Target, the Arabidopsis thaliana uncharacterized exonuclease domain-containing protein At3g15140: MASAFSAFRVSLSRISPFRDTRFSYPATLALAHTKRIMCNSSHSVSPSPSPSDFSSSSSSSSSSPSTFSLMETSENARWRPMCLYYTHGKCTKMDDPAHLEIFNHDCSKELRVAAADLERKKSQEFNFFLVIDLEGKVEILEFPILIVDAKTMEVVDLFHRFVRPTKMSEQAINKYIEGKYGELGVDRVWHDTAIPFKQVVEEFEVWLAEHDLWDKDTDWGLNDAAFVTCGNWDIKTKIPEQCVVSNINLPPYFMEWINLKDVYLNFYGREARGMVSMMRQCGIKLMGSHHLGIDDTKNITRVVQRMLSEGAVLKLTARRSKSNMRNVEFLFKNRIK

Starting binder, a 124-residue nanobody (VHH): QVQLVESGGGLVQAGGSLRLSCAASGFTFSDYTMAWFRRAPGKEREFVAAISRSGGETFYTDSVKGRFTISRDHAKNTVSLQMNSLRPEDTAVYYCAAEWKDKPTGETSDWQRWGQGTRVTVSA

Backbone model:
Amino acid sequence: MASAFSAFRVSLSRISPFRDTRFSYPATLALAHTKRIMCNSSHSVSPSPSPSDFSSSSSSSSSSPSTFSLMETSENARWRPMCLYYTHGKCTKMDDPAHLEIFNHDCSKELRVAAADLERKKSQEFNFFLVIDLEGKVEILEFPILIVDAKTMEVVDLFHRFVRPTKMSEQAINKYIEGKYGELGVDRVWHDTAIPFKQVVEEFEVWLAEHDLWDKDTDWGLNDAAFVTCGNWDIKTKIPEQCVVSNINLPPYFMEWINLKDVYLNFYGREARGMVSMMRQCGIKLMGSHHLGIDDTKNITRVVQRMLSEGAVLKLTARRSKSNMRNVEFLFKNRIK
Amino acid sequence: QVQLVESGGGLVQAGGSLRLSCAASGFTFSDYTMAWFRRAPGKEREFVAAISRSGGETFYTDSVKGRFTISRDHAKNTVSLQMNSLRPEDTAVYYCAAEWKDKPTGETSDWQRWGQGTRVTVSA
């Protein structure tokens, strides 16, 4: 079965110390994540939200919301963690109302865009942005990507995998995963779903081709799309290091990217040295868990959407040299050092 | 108010040792990944070492592996860099840095908090 991403939903509105907006998975929700139930979901039609929680965030969003804050006020419904089995295409409870009451299968729920947010948006050089934020210290442990439509600013799809190291002992892996994910209640999902990086790349390339974002005939970058990162390290350094560890060639779609921090600096005229700083400066509250890469990727996407709605143009900030792919050319003169 | 204050720099002969210390205040020390960077004369700051929030994972640039040891002390809110078998090319200003991320990054732009630096000179 191909990825079952056929594609559908608080945070408290109070903003106090930035780090107080972090959430972890409740124990009850972690147990629901780990239960296996047979469900061969072929559901691909636009899913209806669960009836009981169908708030005014629905398809008939007002054509004239006057401000972004009005939309956030109307969206003060209870935050639900994403089903991490769903994000991997492995959820067997796609149509179970009890499961959907606990877990969100619509990764875009907190990322909806009001029509008023498009009024100041400028044309972009790309049709899509692929927002990525890798997790992992020695080897990559999590590979999350969100596709954002550059015209509408809406999230189109996600690709999310946990990644299993191949150069660490099982004892080292177990200790590291317990330390990183144990308190979040995510360690069991990781153990159930994590696959080697080589396999992640193979599945990612199928997914890219299904979206017409890249195929084997594309020798450089993405088709009318660009990766957006919070910093250079993930694509500049971590991906090539992981490719060496995994004995694979550096994929051609990782030859260029947009470092959001450099665009941010040039657009606002001020530095923000990380996701947390950008969100604080923009008045965007942190949602989900800061330790989970898909949640960080969603929060980075919220910064992207804010910048686009205010008229930012996201341009490539870095590319590798075709003659020596170890060399990176930085395209912005004014960049965060 | 957040502060990172380095100490322990100085002049040492090649083959010698130094221990750098960085005192942290004004933030919850245990929430941060800590690092040392260095800037040699005429060069950009470069990554030297990092230690995870818990202290359980350490990372080193290749040129210092086996010679330098990073550690942290949660009771004293300090991070240290023990530098052994020093070489003239280790001559630099050494900077303490902090960031909420749990991954090591060599990108100076990814580190939110910086100290003023402490000078290390290794004579031939």
């Amino acid at each position: 079965m191909a990825s079952a991403f056929s594609a559908f939903r608080v945070s408290l509105s109070r903003i106090s110390p930035f780090r107080d907006t972090r959430f972890s998975y409740p124990a009850t929700l972690a147990l629901a994540h780990t239960k296996r139930i047979m469900c061969n979901s072929s559901h691909s039609v636009s899913p209806s939200p669960s009836p009981s929680d169908f708030s005014s965030s629905s398809s008939s969003s007002s054509s004239s919301p006057s401000t972004f804050s009005l939309m956030e006020t109307s969206e003060n419904a209870r935050w639900r963690p994403m089903c991490l089995y769903y994000t991997h295409g492995k959820c067997t409870k796609m149509d179970d109302p009890a499961h959907l009451e606990i877990f969100n299968h619509d990764c875009s729920k907190e990322l909806r865009v009001a029509a008023a947010d498009l009024e100041r948006k400028k044309s972009q050089e790309f049709n899509f942005f692929l927002v990525i934020d890798l997790e992992g210290k020695v080897e990559i442990l999590e590979f999350p990507i969100l596709i954002v439509d550059a015209k509408t600013m809406e999230v189109v799809d996600l690709f999310h995998r946990f990644v299993r190291p191949t150069k660490m002992s099982e004892q080292a892996i177990n200790k590291y995963i317990e330390g990183k994910y144990g308190e979040l209640g995510v360690d069991r999902v990781w153990h159930d779903t994590a696959i080697p990086f080589k396999q992640v790349v193979e599945e990612f390339e199928v997914w890219l081709a299904e979206h017409d974002l890249w195929d084997k005939d594309t020798d450089w970058g993405l088709n009318d799309a660009a990766f957006v990162t919070c910093g250079n390290w993930d694509i500049k350094t971590k991906i090539p290091e992981q490719c060496v560890v995994s004995n694979i060639n550096l994929p051609p779609y990782f030859m260029e990217w947009i470092n959001l921090k450099d665009v941010y600096l040039n657009f606002y005229g001020r530095e923000a040295r990380g996701m947390v700083s950008m969100m604080r400066q923009c008045g965007i509250k942190l949602m989900g868990s800061h330790h989970l890469g898909i949640d960080d990727t969603k929060n980075i996407t919220r910064v992207v959407q804010r910048m686009l709605s205010e008229g930012a143009v996201l341009k490539l900030t870095a590319r590798r040299s075709k003659s020596n792919m170890r060399n990176v050319e930085f395209l912005f003169k004014n960049r965060i050092k | 108010q957040v502060q990172l204050v380095e100490s322990g720099g100085g002049l040492v002969q090649a083959g010698g040792s130094l221990r750098l210390s960085c005192a942290a205040s004004g933030f919850t020390f245990s929430d941060y990944t800590m690092a040392w960077f260095r800037r040699a004369p005429g060069k950009e700051r470069e990554f030297v070492a990092a230690i995870s929030r818990s202290g359980g994972e350490t990372f080193y640039t290749d040129s210092v592996k086996g010679r330098f040891t990073i550690s942290r002390d949660h009771a004293k809110n300090t991070v240290s860099l023990q530098m052994n078998s020093l070489r003239p090319e280790d001559t630099a200003v050494y900077y303490c840095a902090a960031e909420w991320k749990d991954k090591p990054t060599g990108e100076t732009s990814d580190w939110q908090r910086w100290g003023q630096g402490t000078r290390v000179t290794v004579s031939a």

The site combines target helices and loops. It includes acidic Asp133, Asp234 and Asp296, basic Lys137, Lys236, Lys261 and Arg273, and the rings of Trp233, His290 and His291. The binder meets it mainly through CDR3, with help from CDR2. Numbering is sequential along each chain and follows no antibody scheme. All structures and binding effects described here are computed, not measured.

Each step makes one replacement in the working design, the best variant up to that point.

Is the nanobody predicted to bind worse after Asp110→Gln in CDR3?

Result: Yes, far worse. Asp110 forms a salt bridge with target Lys261, and with glutamine the binder cannot be placed reliably. The neutral amide can make hydrogen bonds but no ion pair, so losing the charge is a likely cause.

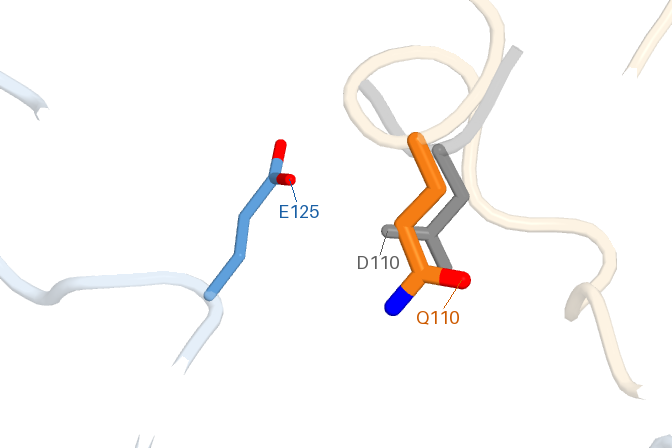
Asp110→Gln near target Glu125, with the old binder overlaid on the new pose, the old side chain gray, the new one orange and target residues blue. Dashes in these pictures mark polar contacts in a single prediction; some don't hold up in repeat predictions, and the text doesn't count them.

Is predicted binding gained or reduced with Asp110→Met?

Result: Greatly reduced. Methionine offers target Lys261 a nonpolar chain in place of a carboxylate, and no dependable complex emerges. Together with glutamine, this suggests that the position needs an acid.

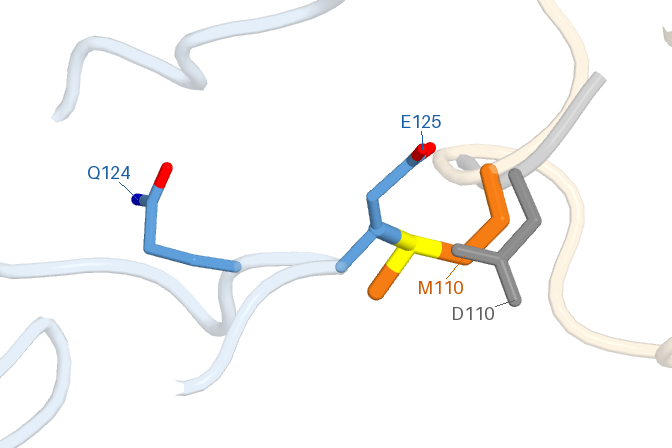
Asp110→Met near target Gln124 and Glu125, with the old binder overlaid on the new pose.

Does the CDR3 variant Thr105→Leu retain less computed affinity than the working design?

Result: Yes, much less. Thr105 rests against target Trp233, whereas the leucine variant has no well-defined placement. Leucine is larger and lacks the hydroxyl, so it may fit this spot poorly despite being more hydrophobic.

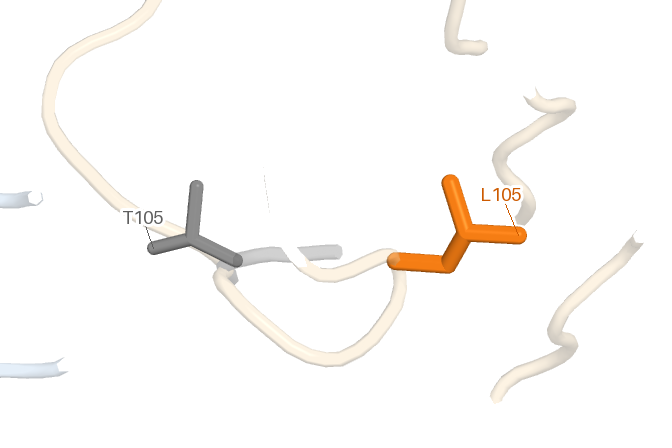
Thr105→Leu, with the old binder overlaid on the new pose and no target residue close enough to draw.

Is there any binding benefit from Asp110→Glu?

Result: Yes, a predicted benefit, and Glu110 enters the working design. The salt bridge to target Lys261 gives way to packing against target Gly231 and Trp233 and hydrogen bonds to the backbone of Asn232 and Trp233. Glutamate keeps the charge, and its extra methylene plausibly brings that backbone within reach.

The binder also shifts. Its Asp31 and Trp100 backbones gain hydrogen bonds to target His291, while its Arg53 approaches the like-charged target Lys180. Binder Lys101 leaves target Asp296 and takes over from binder Lys103 at target Asp133 and Leu134. The benefit may reflect this whole rearrangement.

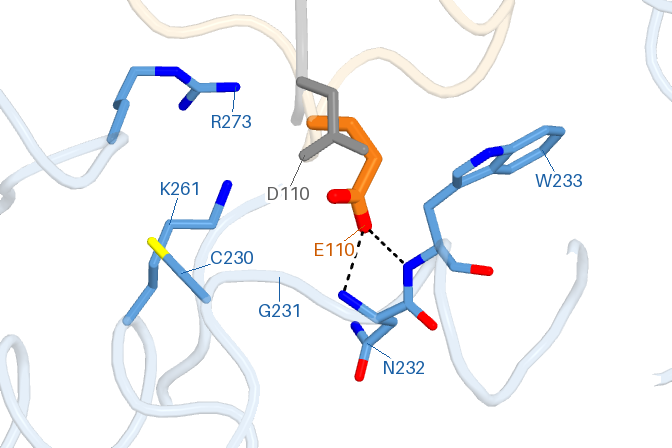
Asp110→Glu among target Cys230, Gly231, Asn232, Trp233, Lys261 and Arg273.

Is the version with Lys101→Glu in CDR3 expected to be a better binder than the working design?

Result: No, a far poorer one. Lys101 forms salt bridges with target Asp133 and Asp234 and a hydrogen bond to the backbone of target Leu134. Reversing its charge probably turns attraction into repulsion, and the variant finds no convincing position on the target.

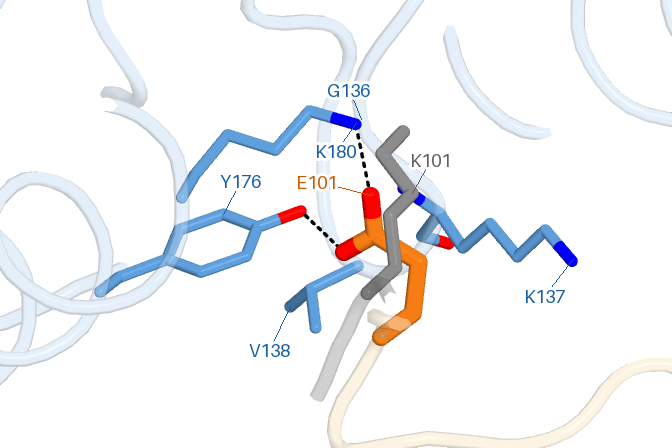
Lys101→Glu near target Gly136, Lys137, Val138, Tyr176 and Lys180, with the old binder overlaid on the new pose.

Is modelled binding worse after Glu57→His in CDR2?

Result: Yes, much worse. Glu57 lies against target Tyr176 and Lys137 and forms a salt bridge with the lysine. With histidine, the arrangement of the complex becomes uncertain. A mostly neutral ring presumably cannot stand in for the charge pair.

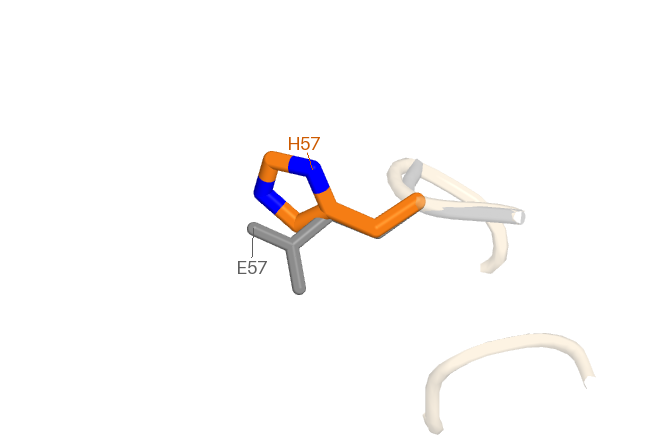
Glu57→His, with the old binder overlaid on the new pose and no target residue near enough to show.

Is binding gained or reduced with Arg53→Ser in CDR2?

Result: Sharply reduced, in the prediction. Arg53 presses against target His291 and hydrogen-bonds to it, although it also sits near the positive target Lys180. Serine removes that possible repulsion, yet yields no trustworthy pose. Arginine's long reach to the histidine seems to outweigh its awkward neighbour.

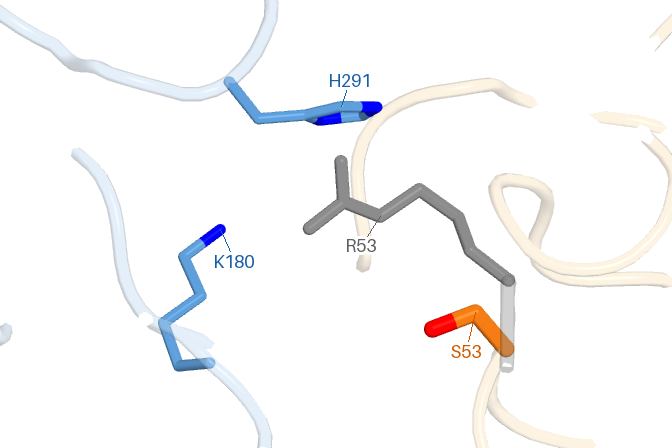
Arg53→Ser beside target Lys180 and His291.

Does the CDR3 variant Asp102→Glu retain less affinity than the working design?

Result: Yes, it is predicted to retain far less. Asp102 contacts target Lys137 and forms a salt bridge with it, while the glutamate variant cannot be positioned with confidence. Since the charge is unchanged, the added length is the likely problem.

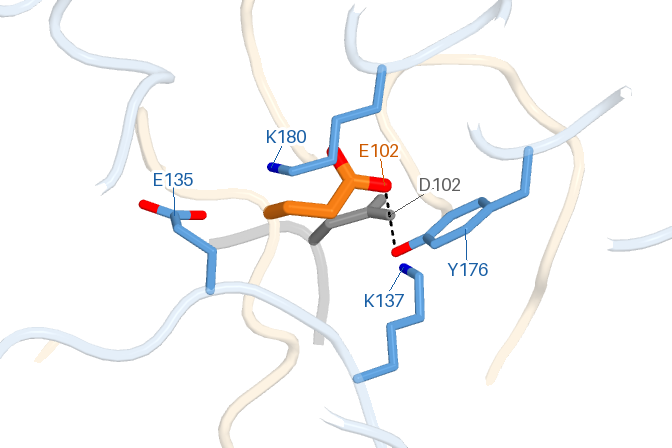
Asp102→Glu beside target Glu135, Lys137, Tyr176 and Lys180.

Does Pro104→Tyr in CDR3 bring any binding benefit?

Result: Yes, a computed benefit, and Tyr104 is carried forward. In the working design, Pro104 touches target Phe8. With tyrosine the binder shifts, and the ring lies against target Lys137. An aromatic face suits lysine's long side chain, and removing proline may also let the loop relax.

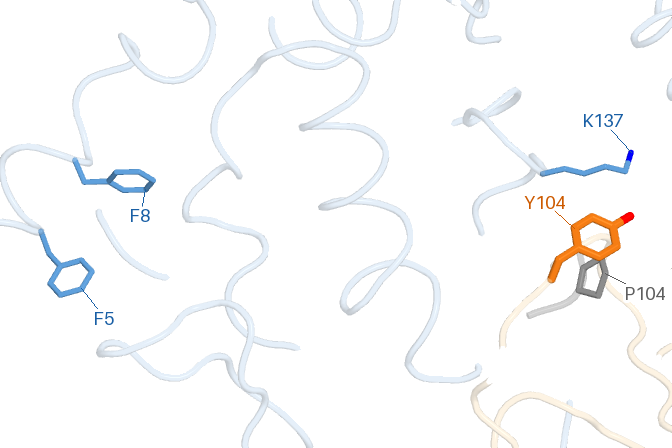
Pro104→Tyr with target Phe5, Phe8 and Lys137.

Does Gln112→Leu in CDR3 make a better binder than the working design?

Result: No, it is predicted to make a poorer one. Both side chains rest on target Arg273 and Gly274, but the binder moves. Its Trp100 gains hydrogen bonds to target His290 and loses contact with target Met275. Target His291 loses its packing with binder Arg53 and its bond to the binder's Asp31 backbone, while binder Lys103 nears the like-charged target Lys261. The cost may lie in these more distant changes.

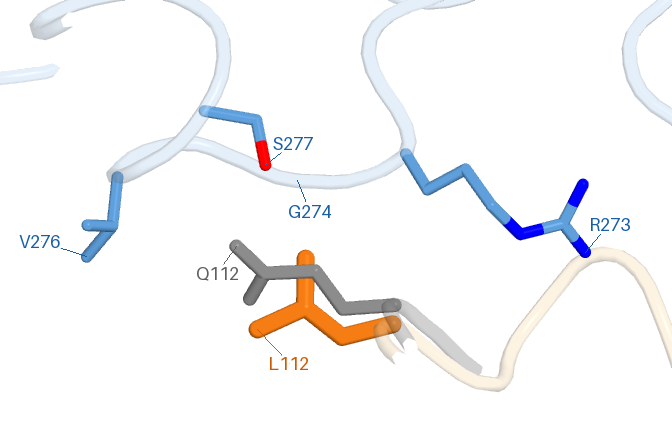
Gln112→Leu beside target Arg273, Gly274, Val276 and Ser277.

Is the nanobody expected to bind worse after Gln112→Met?

Result: Yes, worse. Methionine keeps the contact with target Gly274 but trades Arg273 for Val276. Binder Thr28 gains contacts with target Asp53, an acid that now also lies near binder Asp31. Binder Glu57, Thr105 and Glu110 lose packing against target Lys137, Trp233 and Gly231, respectively. As with leucine, a nonpolar side chain seems ill suited here.

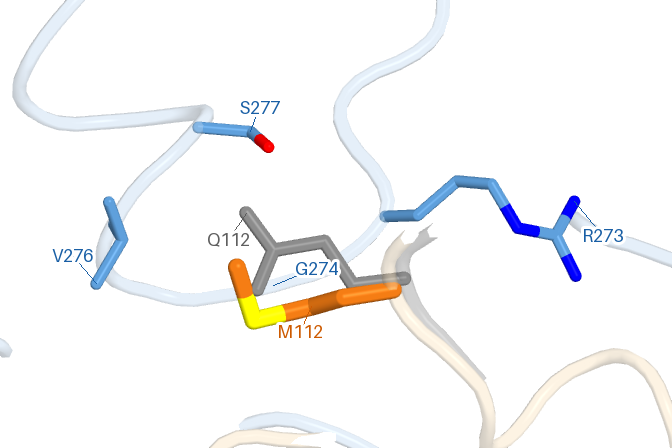
Gln112→Met beside target Arg273, Gly274, Val276 and Ser277.

Is computed binding gained or reduced with Trp100→Asn in CDR3?

Result: Reduced. Trp100 nestles against target Met275, Val276 and His291, with hydrogen bonds to His291 and Asp296. Asparagine still engages His291 and bonds to target His290, but gives up the other partners. The binder shifts and its CDR1 picks up contacts with target Thr67 and Met71, which apparently do not make up for the large indole ring.

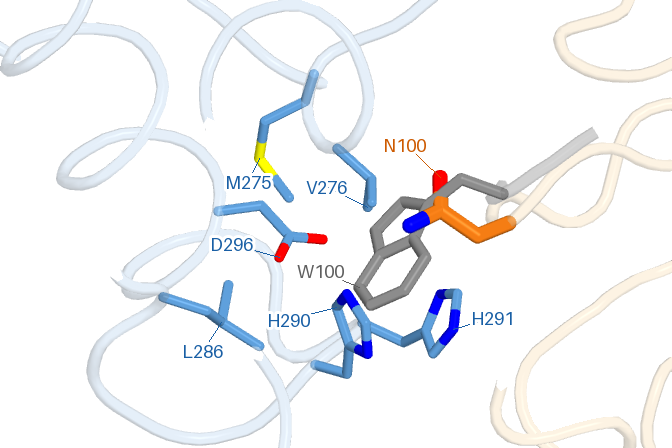
Trp100→Asn among target Met275, Val276, Leu286, His290, His291 and Asp296.

Does the Gln112→Glu variant retain less affinity than the working design?

Result: No, it is predicted to hold far more, and Glu112 joins the working design. Glutamate keeps the contacts with target Arg273 and Gly274 and adds target Ser277, hydrogen-bonding to both its backbone and its side chain. The backbone of binder Gly26 also gains a bond to target Arg280. Glutamate is nearly the size of glutamine, so the gain probably comes from its carboxylate, a strong hydrogen-bond acceptor in a positively charged neighbourhood.

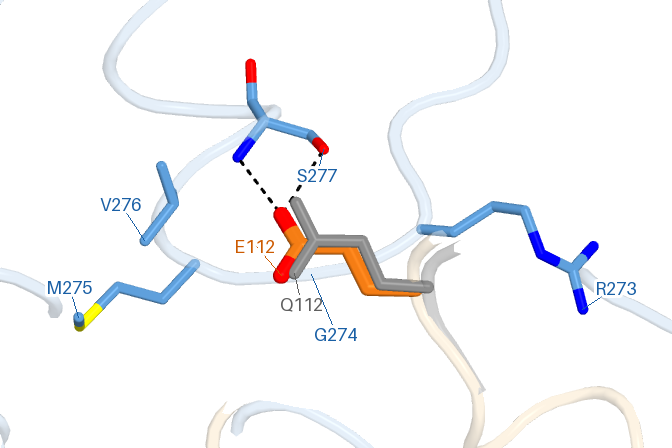
Gln112→Glu beside target Arg273, Gly274, Met275, Val276 and Ser277.

Is there any binding benefit from Tyr104→Glu?

Result: Neither benefit nor harm to speak of is predicted, so Tyr104 stays. Glutamate still touches target Lys137 and adds target Phe8 and Val10. Other binder residues gain contacts near the target's N terminus, while binder Asp31 loses packing and a hydrogen bond with target His291. These changes may cancel, and an aromatic ring does not appear essential at this position.

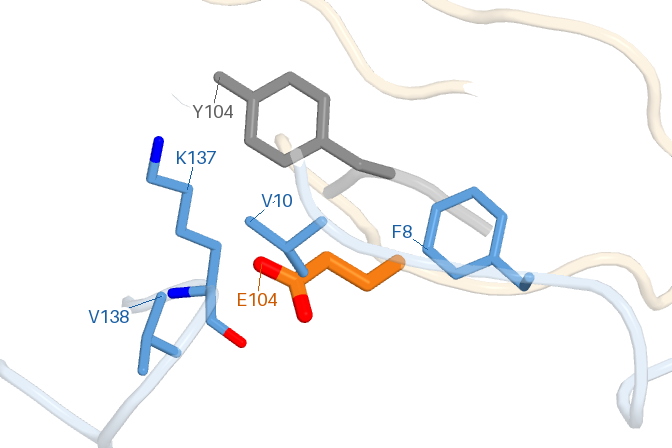
Tyr104→Glu with target Phe8, Val10, Lys137 and Val138.

The best design overall carries Pro104→Tyr, Asp110→Glu and Gln112→Glu. Its interface is modelled with confidence, and it is predicted to bind far better than the starting nanobody.

Its sequence: QVQLVESGGGLVQAGGSLRLSCAASGFTFSDYTMAWFRRAPGKEREFVAAISRSGGETFYTDSVKGRFTISRDHAKNTVSLQMNSLRPEDTAVYYCAAEWKDKYTGETSEWERWGQGTRVTVSA

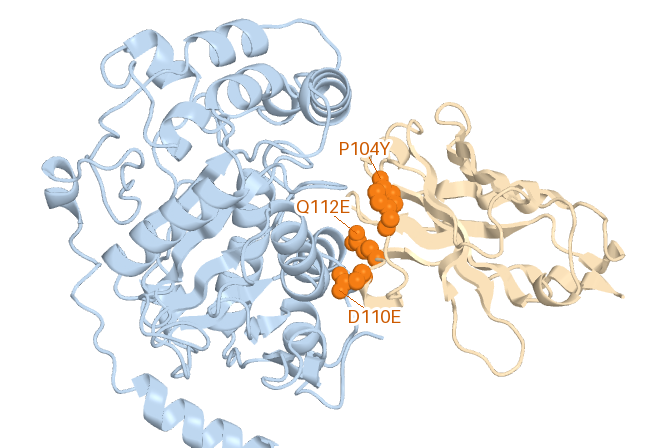
The whole final complex, with the target pale blue, the binder pale orange and the changed side chains Tyr104, Glu110 and Glu112 as orange spheres.

What does this target want from a binder?

The predictions favor glutamates at binder positions 110 and 112, where they accept hydrogen bonds from the target's Asn232 and Trp233 backbone and from its Ser277, respectively. They also favor complementary charges, with binder Lys101 facing target Asp133 and Asp234, and binder Glu57 facing target Lys137. Around target His291, they prefer the broad ring of binder Trp100 and the long reach of binder Arg53. Position 104 is more tolerant, accepting tyrosine or glutamate against target Lys137.

The predictions argue against neutralizing binder position 57 or 110, reversing the charge at 101, placing nonpolar side chains at 112 and shrinking 53 or 100. They also prefer compact threonine to leucine at 105, against target Trp233. Length needs judging at each position: extending aspartate to glutamate improves predicted binding at 110 but greatly weakens it at 102.